# A helical minibinder against a bacterial flagellar protein

The target, a bacterial flagellar protein: MLNKINNIIINNPSQANKNTKQDNTINFADVLANKQSEMEVKFSGHAKERLRQQNITISATDLDKINDATKMAEKKGSKESLMLLRDLALVVNISNKTVITAVDKERQKDKIFTNIDSTIIL

The starting binder, 67 residues long: SDEDLVEFMEDILPDIEDVPDEEEMRMIFETALNLVVSNMEDEELARRLRREFRRRFERMLRRRRSQ

Co-folded model of the target and the binder:
Amino acid sequence: MLNKINNIIINNPSQANKNTKQDNTINFADVLANKQSEMEVKFSGHAKERLRQQNITISATDLDKINDATKMAEKKGSKESLMLLRDLALVVNISNKTVITAVDKERQKDKIFTNIDSTIIL
Amino acid sequence: SDEDLVEFMEDILPDIEDVPDEEEMRMIFETALNLVVSNMEDEELARRLRREFRRRFERMLRRRRSQ
């Protein structure tokens, strides 16, 4: 049980103390705000809402991966990309460096992932 | 398959209808459409899909503006 029941606390078993759970006021918006000045990638309002609706936690490390992958895709001349982050597929406009939506339906992710040659696995 | 890519676009269009900002809605639509079309194997189908989905998107915008 890694995901919904095993929130951030399980992802840090060596630090399964009460502080991590008590400090669970940090959410995606806060993580993004703290990292935004270091990143070129942005999240659209729609993407933020989809992540919120799906109760998806994206860590600072995840944001670093997304940012680095966006820069690499830009160097390769890509204009759009699909990025797979664990159980989440992110549709990214590379030209604008913006994550435009997130797809968490298992069926749709699998079909898109296998049909998009430029899919980046994070 | 091209069919799977078309199905993805069919899911995107209603998903974005409620996006408040029209410019953001257009960006989402165009990004998804370009991603799909650039990965289709059947070029003729890709051209038809681009035309058809753009027509449907513009109808959606007109309907929304009249409300």

The binder met the target mainly through its first two helices. Helix 1 lay along the target stretch from Q108 to I116. Helix 2 ran from target S44 and H46, across strands carrying I100, N93 and E80, to the loop around D117. All the structures and binding effects described here were computed, and none was measured. Each trial made one substitution in the baseline, meaning the best design up to that point.

## The central strands and the Q108 edge

The first trial was T31N. In the middle of binder helix 2, T31 packed against target E80, N93 and I100 and hydrogen-bonded to N93. The variant ranked far worse, and its position on the target could not be modelled reliably. Asparagine can also hydrogen-bond, but it lacks threonine's methyl group and compact branching, so the site probably needed that shape as well as a polar group.

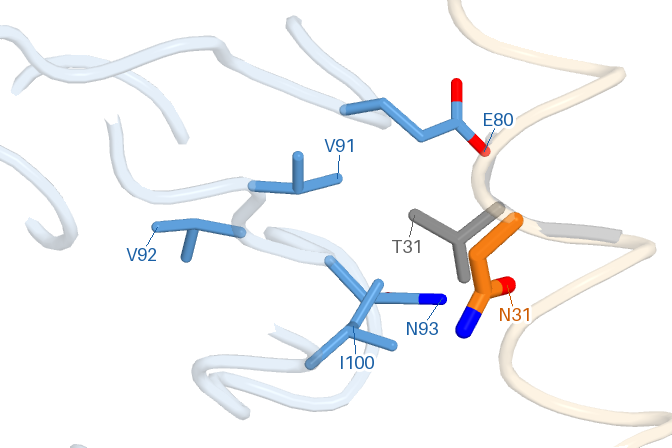
T31N near target E80, V91, N93 and I100, with the old side chain gray, the new one orange and target residues blue. In every panel, a dashed line is a polar contact in that particular model; the text goes by what most predictions agree on, which may be fewer bonds.

One turn earlier, binder M27 only grazed target S44, N93, N96, T98 and I100. M27L was predicted to strengthen binding and became the baseline. The leucine settled against N96, T98 and I100, perhaps because a branched, less flexible side chain filled this patch more steadily than methionine.

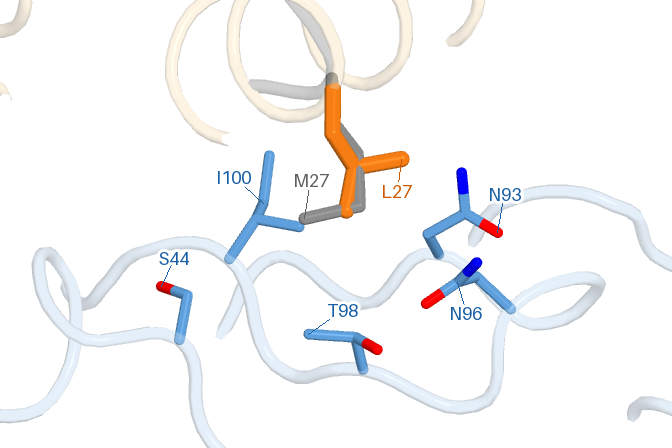
M27L with target S44, N93, N96, T98 and I100.

D11M replaced a helix 1 aspartate that hydrogen-bonded to target Q108. Predicted binding was essentially unchanged, and D11 stayed. Methionine packed on Q108 instead, while binder L27 picked up target N93. Either the hydrogen bond was worth little or the new packing made up for it.

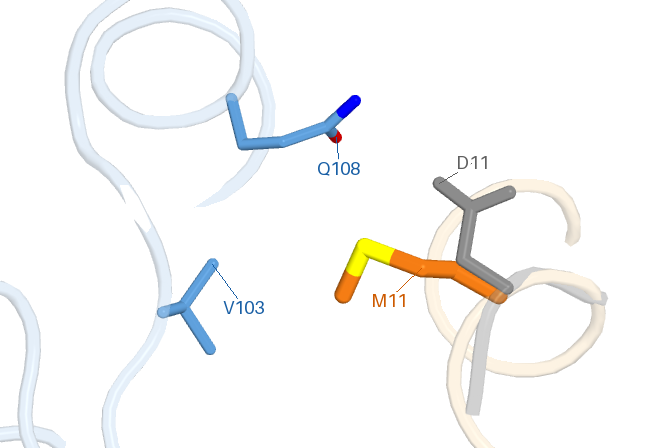
D11M beside target V103 and Q108.

## Around N115 and I116

At the binder's N-terminus, S1 made a backbone hydrogen bond to target N115. With S1V, predicted binding was sharply reduced. Valine rested against N115, but the hydrogen bond was gone. A backbone contact can depend on its side chain: serine is good at capping the start of a helix and valine is poor, so the local geometry may have shifted.

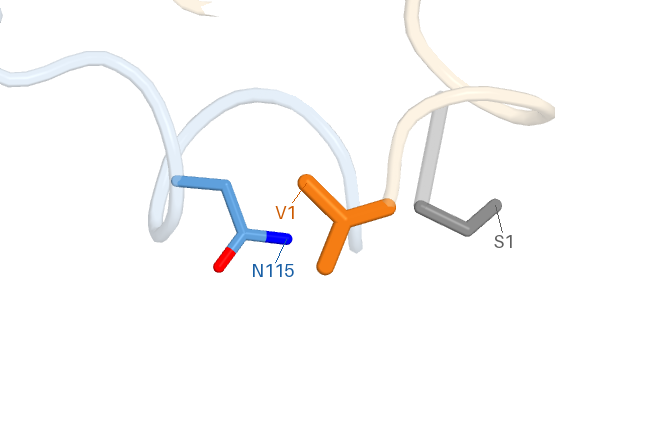
S1V next to target N115.

L5H altered a helix 1 leucine that packed on target N115 and I116. It was predicted to be strongly deleterious. The histidine touched I112 instead, and the binder also lost the S1 hydrogen bond to N115 and the L27 contact with N96. A flat, polar ring was probably a poor partner for I116, and the distant loss suggests that the whole binder moved a little.

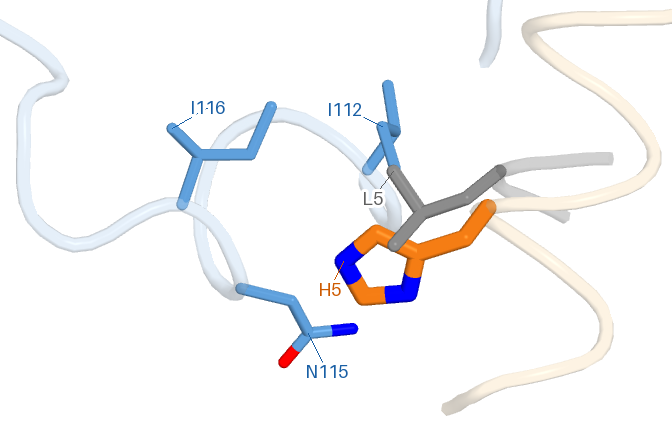
L5H among target I112, N115 and I116.

Near the end of helix 2, binder N39 packed on target I116 and hydrogen-bonded to the backbone of D117. N39Q, one methylene longer, ranked worse. Glutamine kept both interactions, but binder N34 lost its hydrogen bond to target E80. Accommodating the extra length may have nudged the helix, though the contacts at 39 do not themselves explain the result.

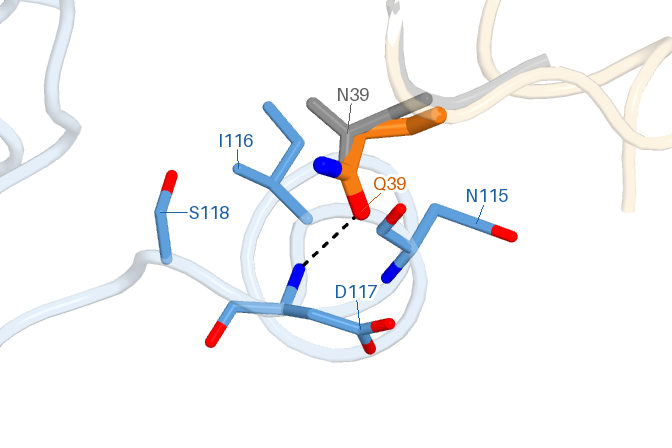
N39Q alongside target N115, I116, D117 and S118.

## The E80 strand and binder helix 3

Binder L35 sat against target E80, S81 and I116. Its isomeric substitution, L35I, was predicted to weaken binding greatly. Isoleucine held on to E80 and I116 but no longer reached S81, while L27 gained a contact with N93. Since the two side chains are about equally hydrophobic, shape is the likely issue: isoleucine branches nearer the backbone and is less at home in a helix.

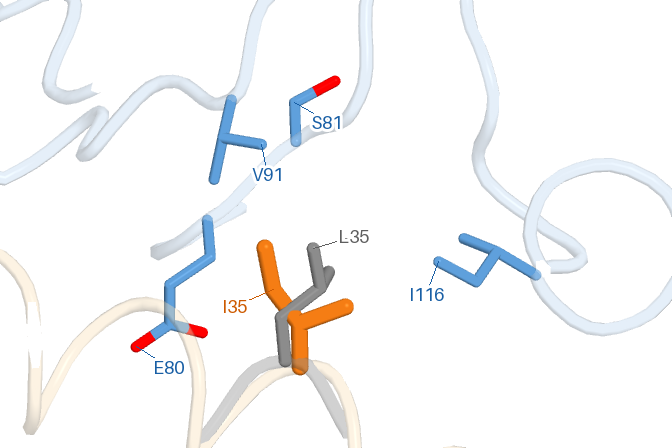
L35I with target E80, S81, V91 and I116.

E43G removed a side chain in binder helix 3 that had no consistent contact with the target. The change was predicted to be neutral and was not kept. Glycine made no lasting contact either, as expected for a position away from the interface.

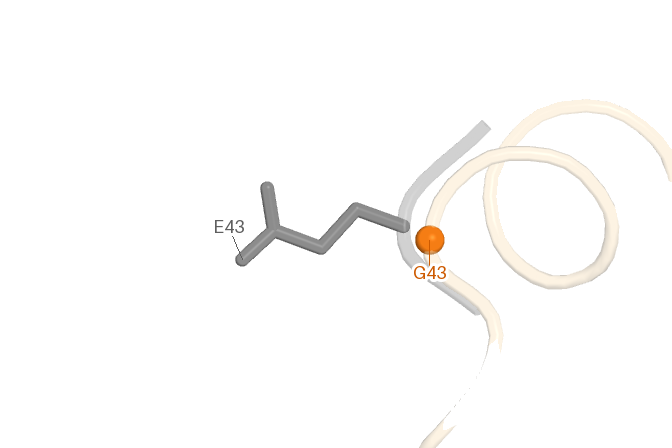
E43G, with no target residue near enough to be drawn.

L35F put an aromatic ring where the leucine met target E80, S81 and I116. This variant ranked far below the baseline. Phenylalanine kept E80 and I116 and exchanged S81 for L82. Binder D4 and F8 gained contacts with I112 and V91 respectively, but S1 and L5 let go of N115, and N34 lost its hydrogen bond to E80. The bulkier ring apparently forced its neighbours to rearrange, and the added packing did not compensate.

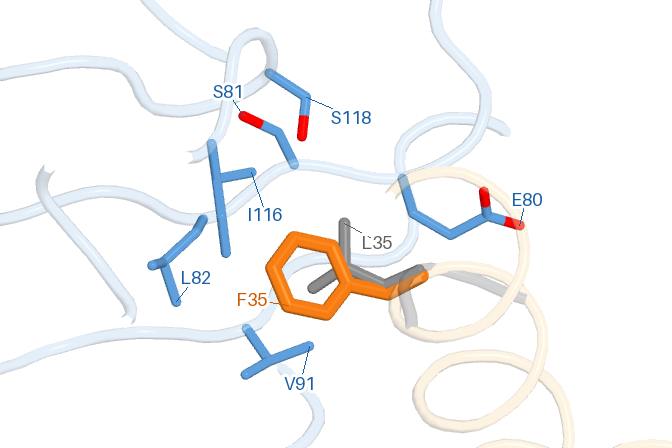
L35F amid target E80, S81, L82, V91, I116 and S118.

## From the H46 helix across the site

Early in helix 2, binder E24 packed on target S44 and hydrogen-bonded to the backbone of G45 and H46. The charge reversal E24K was predicted to be highly deleterious, and no dependable bound arrangement emerged. G45 and H46 begin a target helix, where free backbone NH groups and a partial positive charge suit a carboxylate. Lysine cannot accept those hydrogen bonds, so it probably removed an anchor.

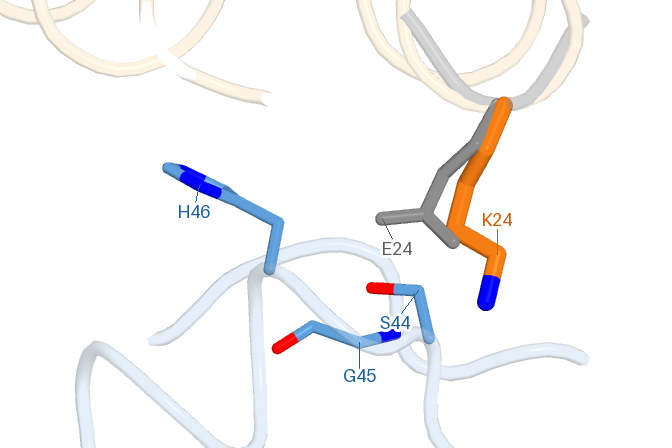
E24K, overlaid on the earlier design's pose, with target S44, G45 and H46.

L27D changed the binder leucine that lay on target N96, T98 and I100. Predicted binding was much reduced. Aspartate merely brushed I100, and binder D15 lost its hydrogen bond to H46, although D11 gained a salt bridge to K111. Taken with methionine and leucine, this suggests that the patch rewards close nonpolar packing, which a short, charged side chain cannot supply.

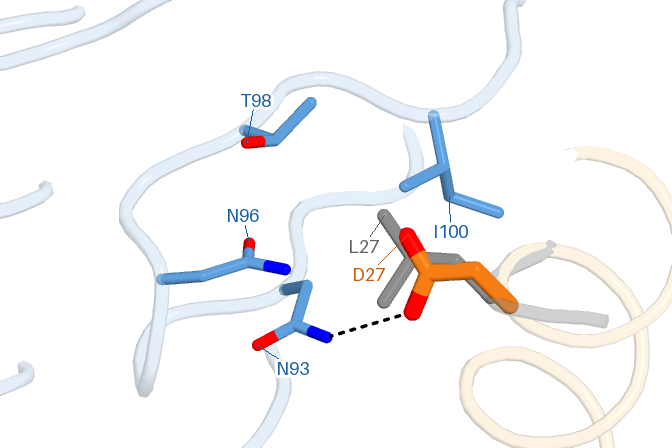
L27D facing target N93, N96, T98 and I100.

In helix 1, binder F8 packed on target I112. F8H ranked much worse, even though histidine still touched I112. The contacts alone do not account for this, but a smaller, more polar ring would bury less hydrophobic surface and cost more to take out of water.

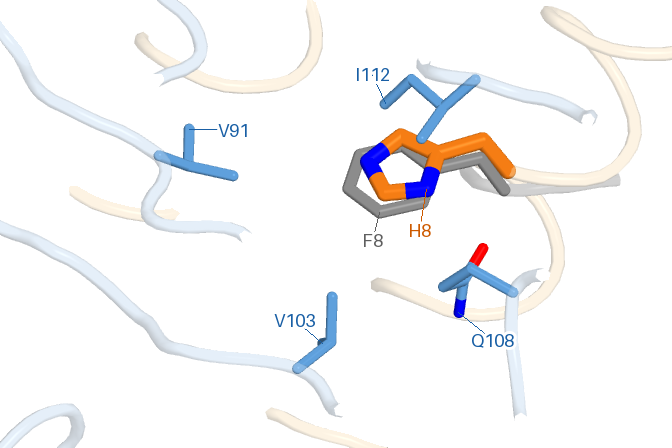
F8H near target V91, V103, Q108 and I112.

D11E lengthened the binder aspartate that hydrogen-bonded to target Q108. Predicted binding stayed about level, so the baseline kept D11. Glutamate preserved the hydrogen bond and added a salt bridge to K111. With methionine also tolerated, this looks like a permissive edge position, where competition from water may leave an extra ion pair worth little.

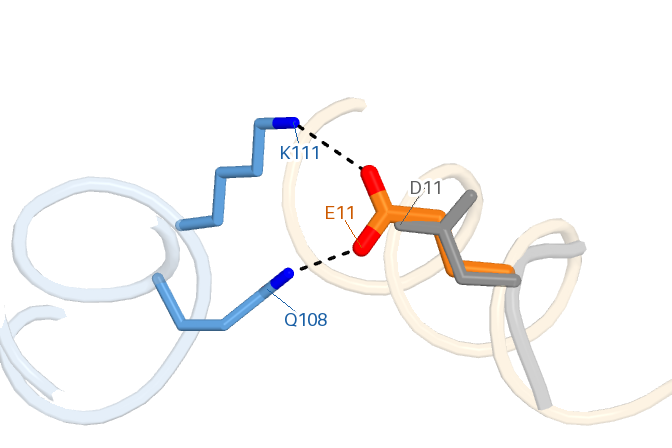
D11E with target Q108 and K111.

I28S shortened a helix 2 side chain that packed on both target H46 and I100. It was predicted to weaken binding. Serine remained in contact with I100 but lost H46, so the isoleucine's nonpolar bulk probably served to fill the space between them.

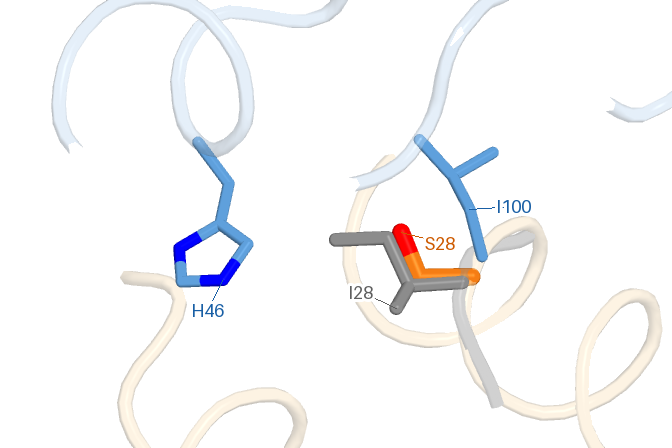
I28S beside target H46 and I100.

L35E introduced a charge at the binder leucine touching target E80, S81 and I116. It ranked far worse, with no trustworthy model of the complex. A carboxylate next to E80 and the nonpolar I116 would probably be both repelled and poorly solvated. Together, the three replacements suggest that this position needed leucine's shape and size as well as its hydrophobicity.

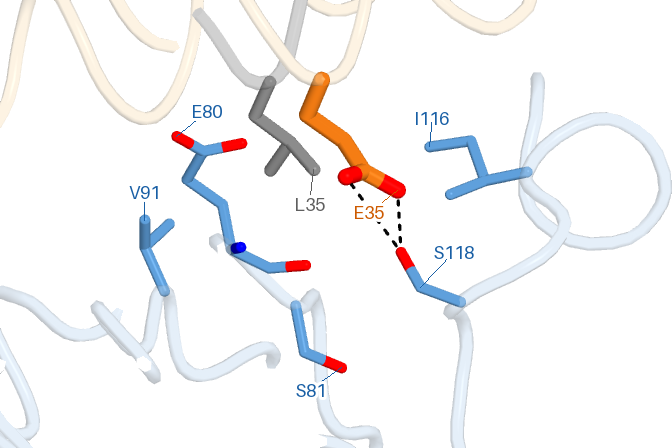
L35E among target E80, S81, V91, I116 and S118.

E24N offered a neutral amide in place of the binder glutamate that contacted target S44 and the G45 and H46 backbone. Predicted binding was severely reduced, and the binder could not be placed with confidence. As with lysine, the likely cause was the loss of a carboxylate able to reach the start of the target helix. A shorter, uncharged acceptor was apparently not enough.

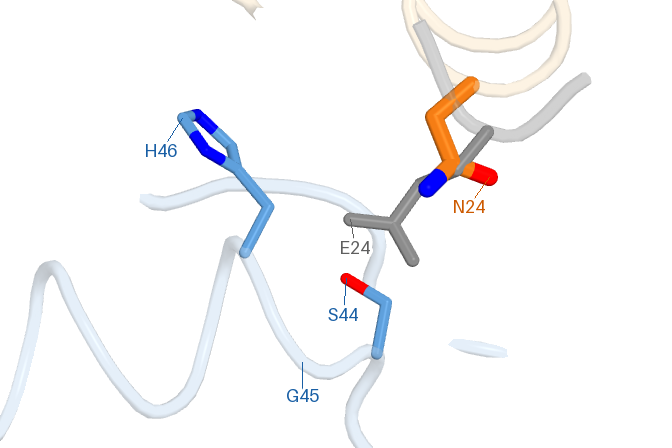
E24N by target S44, G45 and H46.

## The V91 and T101 surface

Binder I12, in helix 1, made only glancing contact with target T101. I12M was predicted to be beneficial and became the baseline. Methionine packed on both V91 and T101, probably because its longer, flexible chain could reach the strands. Elsewhere, binder D4 and E7 gained salt bridges to K109, and F8 reached I116. The S1 hydrogen bond to N115, the D15 hydrogen bond to H46 and the packing of D4 on K111 were lost, so the benefit may partly reflect a reseating of helix 1.

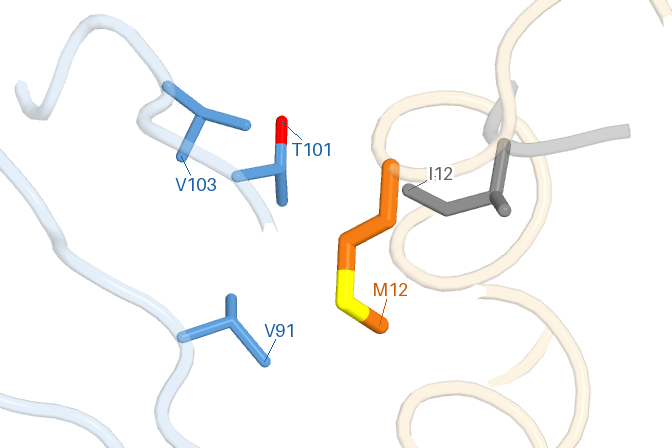
I12M with target V91, T101 and V103.

## What the target wants from a binder

The best design carried M27L + I12M. It ranked far better than the start, and its interface was predicted with confidence.

Its sequence: SDEDLVEFMEDMLPDIEDVPDEEEMRLIFETALNLVVSNMEDEELARRLRREFRRRFERMLRRRRSQ

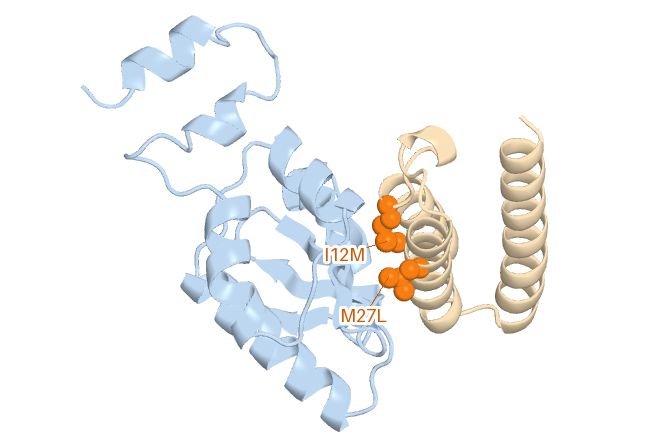
The whole final complex, with the target pale blue, the binder pale orange and the side chains that differ from the start as orange spheres.

The predictions favor well-fitted nonpolar side chains across the middle of the site. On binder helix 1, these were L5 against target I116, F8 against L82, V103, I112 and I116, and M12 against V91 and T101. On helix 2, they were L27 over N96, T98 and I100, I28 between H46 and I100, and L35 against E80 and I116. Both predicted gains came where a hydrophobic residue that hardly met the target was exchanged for one that packed against it.

The models also favor precise polar partners: a glutamate at 24 for the G45 and H46 backbone, a threonine at 31 for N93, and asparagine over glutamine at 39 for the D117 backbone. Serine was preferred to valine at position 1, although its hydrogen bond was absent from the final design. Positions 11 and 43 tolerated the changes tried, without gaining from them.

The predictions argue against putting polar or charged groups at the nonpolar positions, removing the carboxylate at 24, or assuming that a conservative substitution is safe, particularly at 31 and 35.